The target was a putative restriction endonuclease domain-containing protein.

Target sequence: MPDDGYRYELFEGHLVKMTPAGYTHDLYDMRVGSRLAVHVGQHGLGQVTTAETGSRSATDPDTERTPDAAFVSQARIDAAGEEQGYWTAAPDLAVEVASPNDTYTAVASKAMDWLDSGSRAVMVVDPRRESVTVSGSRSDIVILTGDEVLEIQDAVPGWTLPLRELFG

Starting minibinder sequence: DRDFELKTFYSIVDFVDFVMESRGDKDKLKKAYDRARESYKKADGDNEFLKRFFERLARIIERLLQ

All structures and changes in binding described here were predicted by computation, and none was measured.

The first candidate introduced D25T into the starting design, which served as the template. Predicted binding was greatly reduced. The binder's Asp25 lay in a loop with no lasting contact to the target, and with threonine there the binder could not be placed reliably. The contacts did not explain why, and the template stayed as it was.

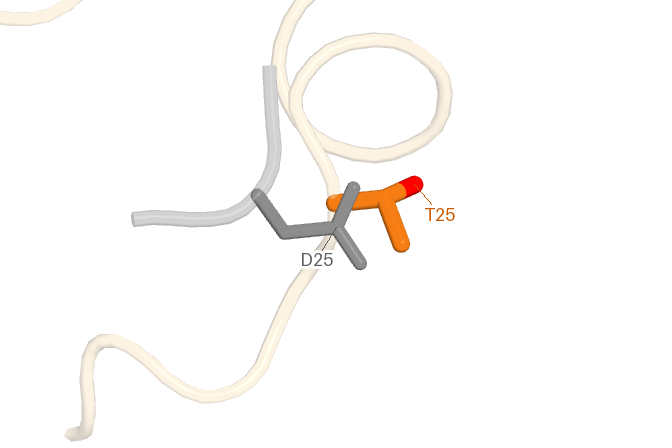
D25T, with the candidate laid onto the template's pose, the old side chain gray and the new one orange; target residues, blue in these close-ups, are too distant to appear here. These views use one predicted model apiece and draw its polar contacts as dashes; some don't hold up in repeat predictions, and the text doesn't count them.

The mutation F49Y, in helix 3, was predicted to be harmful. The binder's Phe49 had rested against the target's Ala37, Val48, Thr49, Thr50 and Thr53. Tyrosine formed hydrogen bonds to the target backbone at Gly33 and Ser34 but gave up Thr49 and Thr53, while the binder's Phe9, Phe53 and Ala58 also lost contacts. Accommodating the hydroxyl probably cost more in packing than it returned in hydrogen bonding.

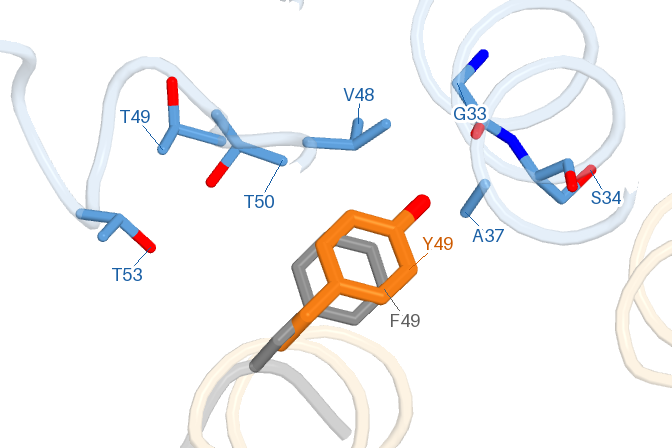
F49Y among target residues including Gly33, Ser34, Ala37, Val48 and Thr50.

With I61F, also in helix 3, predicted binding was improved. Neither side chain touched the target consistently, but the binder shifted its pose. Its Phe9 gained contact with the target's Ser34, its Val16 reached the target's Leu27, and its Ile12 moved from the target's Ser34 and Val38 to Met30. A salt bridge between binder Arg37 and target Glu12 was lost. The larger ring may have acted indirectly, by adjusting how the binder's helices fitted together. This candidate became the template.

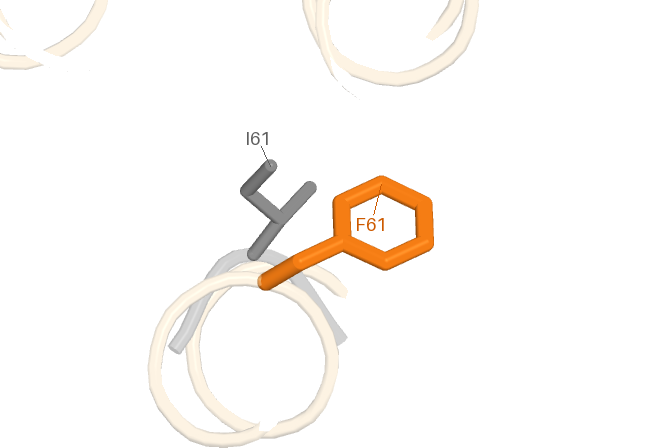
I61F, with the old binder laid onto the new pose and no target residue near enough to draw.

A candidate carrying L57Q was predicted to bind much more weakly. Leu57, in the binder's helix 3, had only grazed the target's Met30, yet glutamine left the complex without a dependable arrangement. The leucine may have mattered mainly to the binder's own hydrophobic packing, where a polar amide would fit poorly.

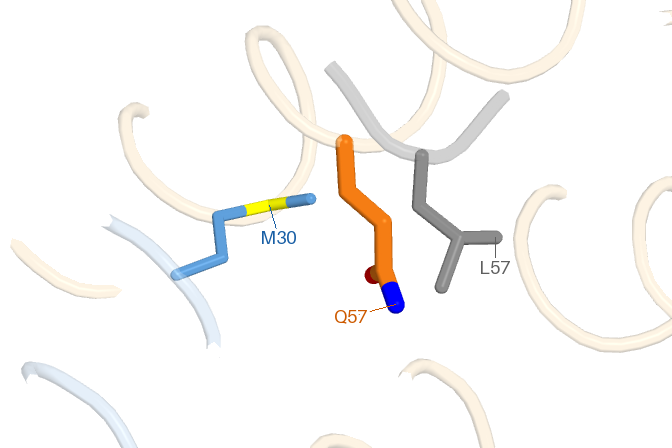
L57Q beside the target's Met30.

Combining L6Y with R63H sharply reduced predicted binding. In the template, Leu6 of helix 1 lay against the target's Val38 and Gln42, and Arg63 of helix 3 against the target's Tyr23. The mutations enlarged one side chain and shortened the other, but no trustworthy pose emerged, and their effects could not be separated.

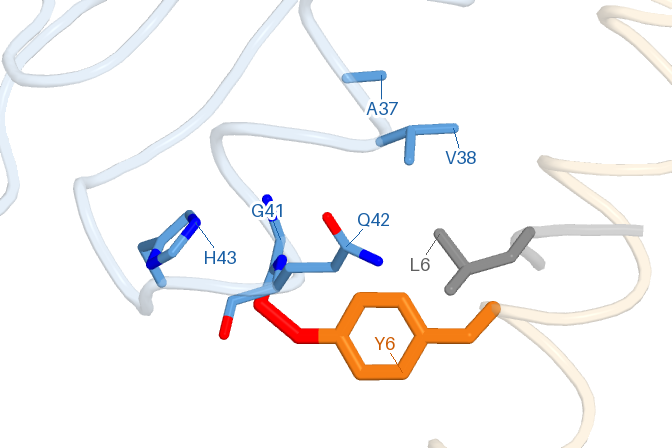
L6Y near the target's Ala37, Val38, Gly41, Gln42 and His43.

The F9M candidate underperformed the template in silico. Phe9, in the binder's helix 1, had covered the target's Ser34, Ala37 and Val38, whereas methionine no longer met Ser34. Despite gains elsewhere, binder Ile12 parted from target Met30, and binder Phe53 from target Asp29. A flexible chain may have supported this arrangement less well than the ring.

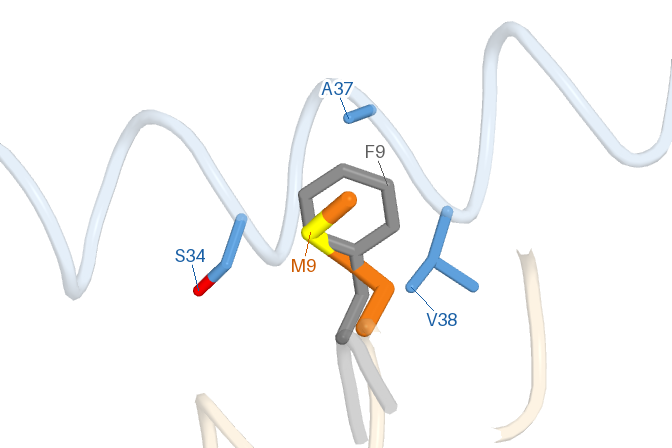
F9M facing the target's Ser34, Ala37 and Val38.

At the same position, F9L made predicted binding weaker. Like methionine, leucine kept the target's Ala37 and Val38 but lost Ser34, and the same contacts of binder Ile12 and Phe53 disappeared. A new salt bridge from binder Glu21 to target Arg31 did not compensate. On this template, the smaller side chains seemed to cover the patch incompletely, and Phe9 was retained.

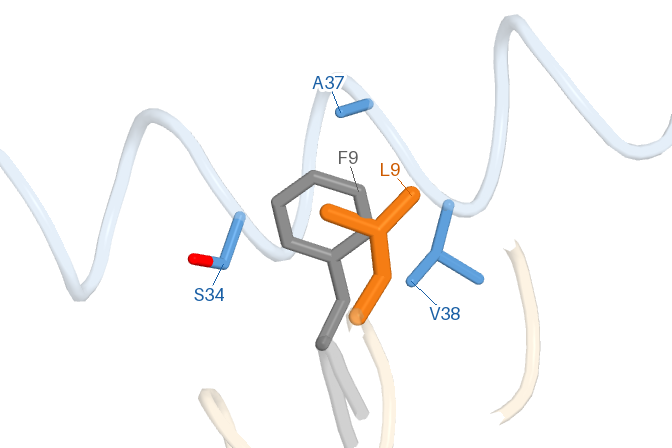
F9L facing the target's Ser34, Ala37 and Val38.

The pair L6F and R56K was predicted to be very harmful. The binder's Leu6 had touched the target's Val38 and Gln42, and its Arg56, in helix 3, had formed a salt bridge with the target's Asp29. The candidate had no reliable pose. Lysine preserves charge but lacks arginine's reach and broad hydrogen-bonding group, while phenylalanine adds bulk, so either mutation could have been responsible.

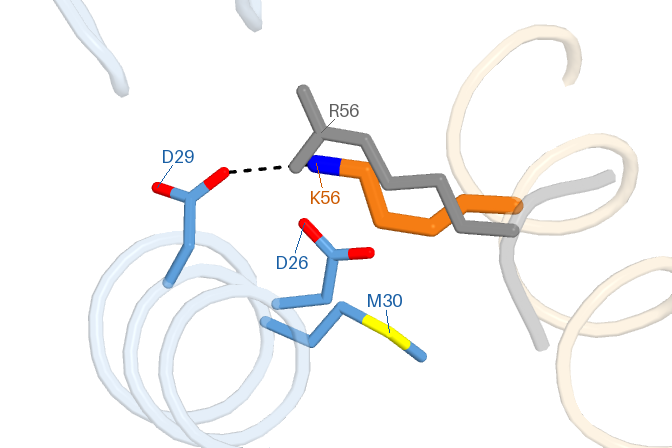
R56K near the target's Asp26, Asp29 and Met30.

After I60V, predicted binding was much weaker. Ile60, in the binder's helix 3, had nestled against the target's Tyr23 and Leu27, and the valine candidate could not be positioned with confidence. Valine is only one carbon smaller, which suggested that this hydrophobic patch needed the full length of isoleucine.

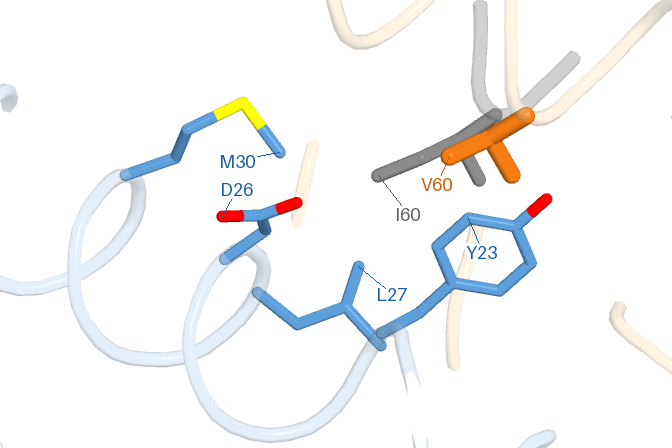
I60V, laid onto the template's pose, with the target's Tyr23, Asp26, Leu27 and Met30.

The reverse exchange in helix 1, V13I, greatly reduced predicted binding. Both valine and isoleucine contacted the target's Ser34 and Arg35, but the pose shifted. The unchanged partners offered little explanation, although the extra carbon may have been difficult to fit between closely apposed helices.

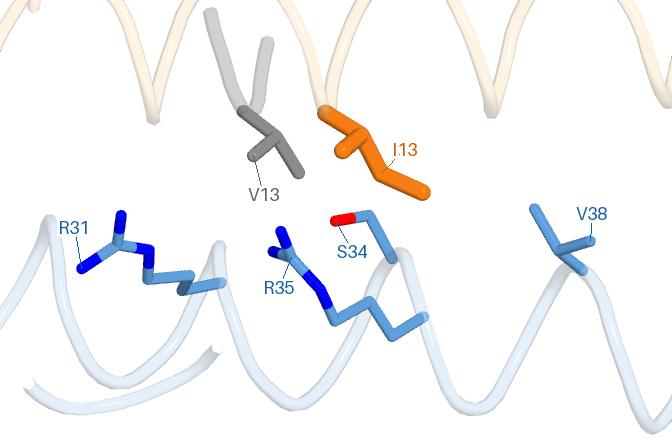
V13I beside the target's Arg31, Ser34, Arg35 and Val38.

A candidate with I12V and R52Q was predicted to bind more weakly. In helix 1, valine preserved the contact with the target's Met30. In helix 3, glutamine traded arginine's salt bridge to the target's Glu52 for a hydrogen bond to the target's Thr50. The binder's Ser22 and Arg23 also reached the target's Tyr6. Losing the charge pair was a plausible cost, but neither mutation was tested alone.

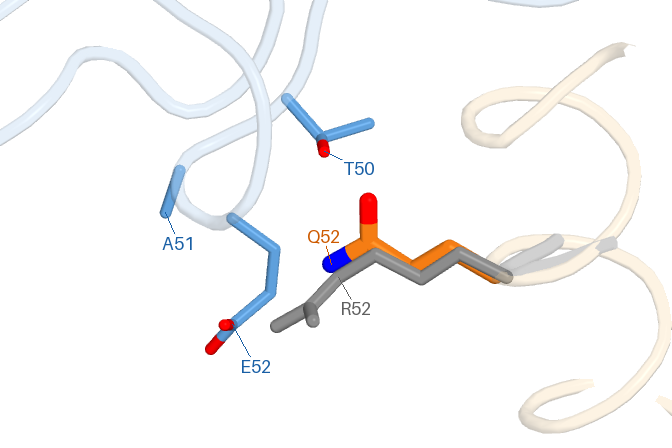
R52Q with the target's Thr50, Ala51 and Glu52.

Together, M20F and R56M made predicted binding far weaker. At position 20 of helix 1, phenylalanine kept methionine's contacts with the target's Leu27, Tyr28 and Arg31. At position 56, methionine lay against the target's Met30 and Thr50 but could not replace the salt bridge to Asp29. The pose moved, and the binder's Phe9, Ile12 and Val16 lost the contacts acquired with I61F. The missing charge, the added ring or both could have caused this.

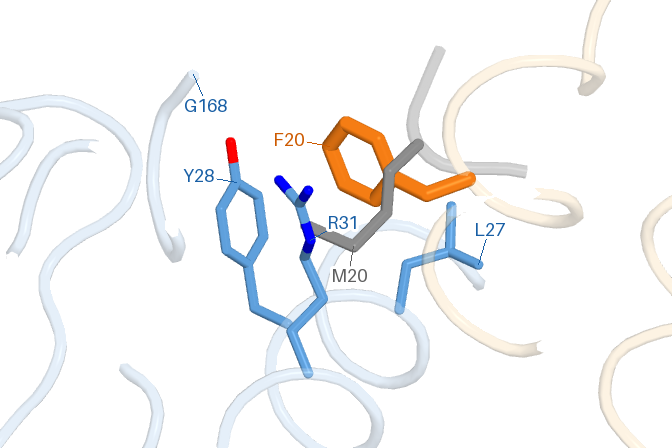
M20F, with the old binder laid onto the new pose, near the target's Leu27, Tyr28, Arg31 and Gly168.

The combination of F9L and M20Y underperformed in silico by a wide margin. The binder's Leu9 again missed the target's Ser34. Its Tyr20 formed a hydrogen bond to the target's Tyr28 but lost the target's Leu27, as did binder Val16. Because F9L alone had been predicted to do less harm, tyrosine probably added to the penalty, perhaps by leaving that hydrophobic target residue poorly covered.

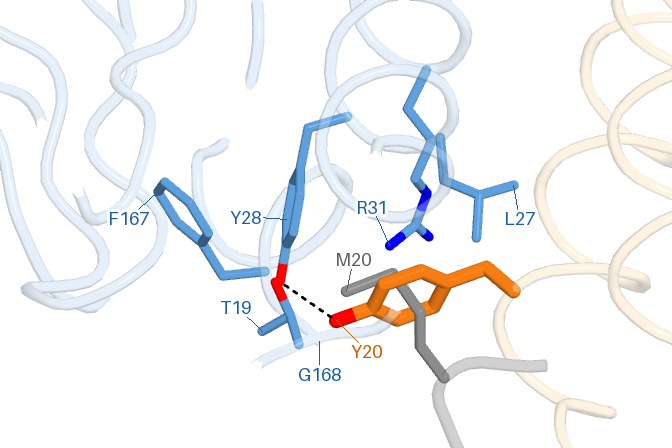
M20Y among target residues including Leu27, Tyr28 and Arg31.

The single mutation L6W was predicted to be highly harmful. Leucine had fitted against the target's Val38 and Gln42, whereas tryptophan yielded no convincing bound arrangement. Every candidate with an aromatic residue at position 6 had behaved this way, suggesting limited room, although only this one isolated the effect.

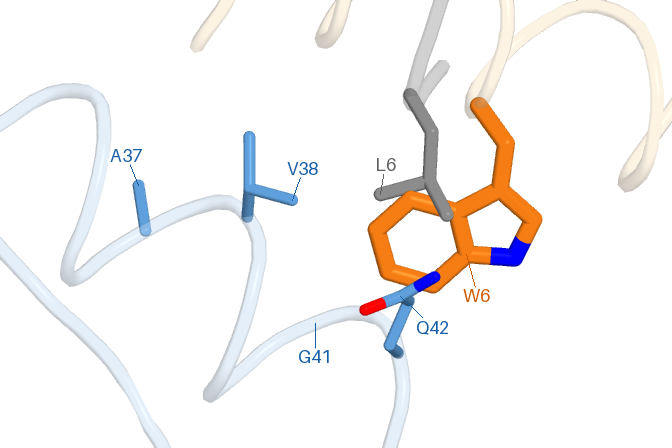
L6W near the target's Ala37, Val38, Gly41 and Gln42.

With E48N, in helix 3, predicted binding was severely reduced. Neither glutamate nor asparagine engaged the target steadily, but the pose changed, separating binder Ile12 from target Met30 and binder Phe53 from target Asp29. Direct contacts did not account for this. Asparagine generally suits helices less well than glutamate, so the effect may have arisen within the binder.

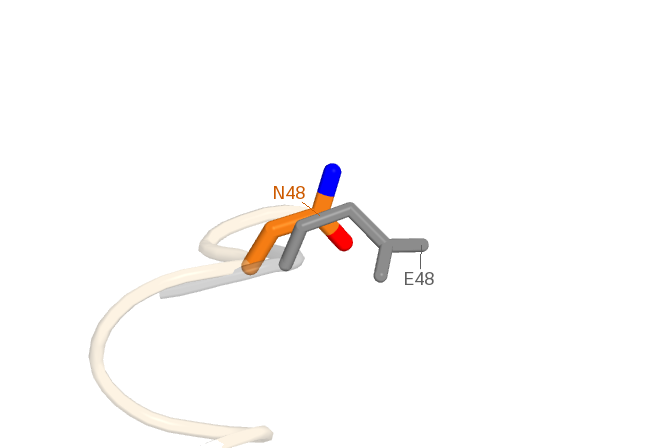
E48N, with the old binder laid onto the new pose and no target residue within drawing range.

The loop mutation D25T was then tried on the template containing I61F, and predicted binding was stronger. Position 25 still had no persistent target contact, but binder Glu21 gained a salt bridge to target Arg31, and binder Arg56 came against target Asp26. The loop may have subtly repositioned the helices. Since the same mutation had been predicted to be very harmful in the starting design, its effect appeared to depend on the surrounding sequence. This candidate became the template.

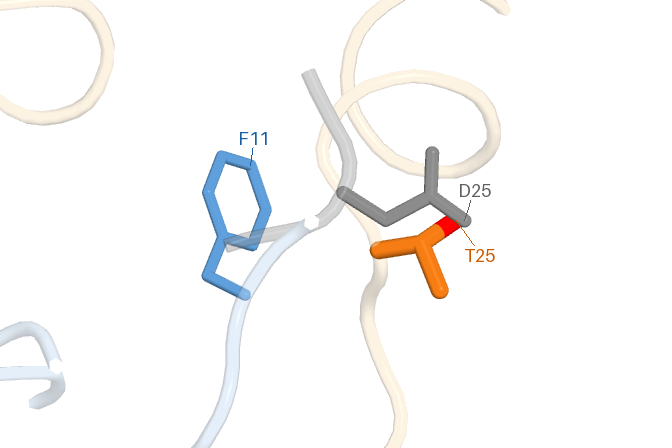
D25T with the target's Phe11.

A candidate adding F9L and M20L outperformed the new template in silico. The pose shifted, and the binder's Leu9 met the target's Ser34, Ala37 and Val38, where Phe9 in this template had met only Ser34 and Ala37. The binder's Leu20 kept methionine's contacts with the target's Leu27, Tyr28 and Arg31, and its backbone formed a hydrogen bond to the target's Arg7. Binder Arg52 and Arg56 gained hydrogen bonds to target Thr50, although Arg56 left target Asp26. Leucine at position 20 may have permitted a pose that suited Leu9, but neither mutation was tested alone on this template. Both were carried forward.

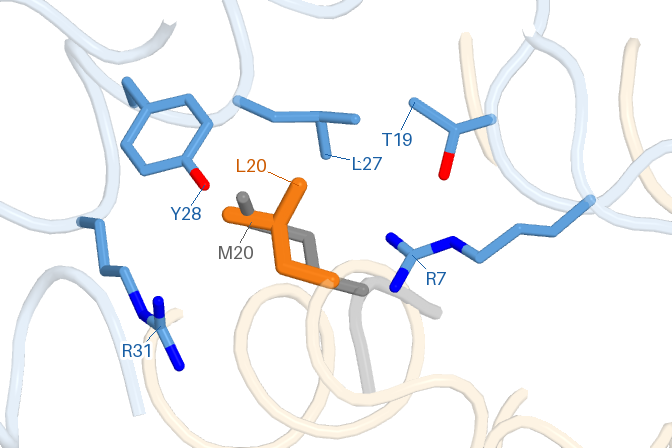
M20L with the target's Arg7, Thr19, Leu27, Tyr28 and Arg31.

The best design overall therefore carried F9L, M20L, D25T and I61F. It was predicted to bind far more tightly than the starting design, and its interface was modelled with confidence.

Final sequence: DRDFELKTLYSIVDFVDFVLESRGTKDKLKKAYDRARESYKKADGDNEFLKRFFERLARIFERLLQ

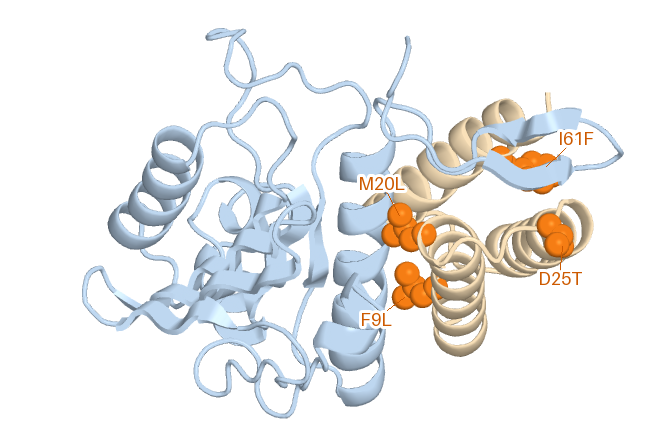
The whole final complex, with the target pale blue, the binder pale orange and the side chains that differ from the start shown as orange spheres.

For this target, the predictions favored a binder that presented two helices with closely sized hydrophobic side chains. On helix 1, Leu6 and Leu9 covered the target surface around Val38, Val13 met the target's Arg35, and Ile12, Val16, Val19 and Leu20 covered the region around the target's Leu27, Met30 and Arg31. On helix 3, Phe49 and Phe53 supplied aromatic rings near the target's Gly33 and Thr50, while Ile60 reached the target's Tyr23 and Leu27. Complementary charges bordered this surface: the binder's Asp17 paired with the target's Arg31 and Arg35, its Glu21 with target Arg31, its Arg52 with target Glu52, and its Arg56 with target Asp29.

The predictions disfavored extra bulk at binder positions 6 and 13, a shorter side chain at 60, a hydroxyl on the ring at 49, glutamine at 57 and asparagine at 48. Aromatic residues at 20 and replacements for the arginines at 52, 56 and 63 also fared poorly, although they appeared only in paired mutations. New hydrogen bonds did not rescue the tyrosine candidates that lost packing at 20 or 49. Away from the interface, phenylalanine was favored at 61. Threonine at 25 was favored only once Phe61 was present, and leucine at 9 only alongside Leu20 in the design that carried both, so the predictions supported these residues as a set.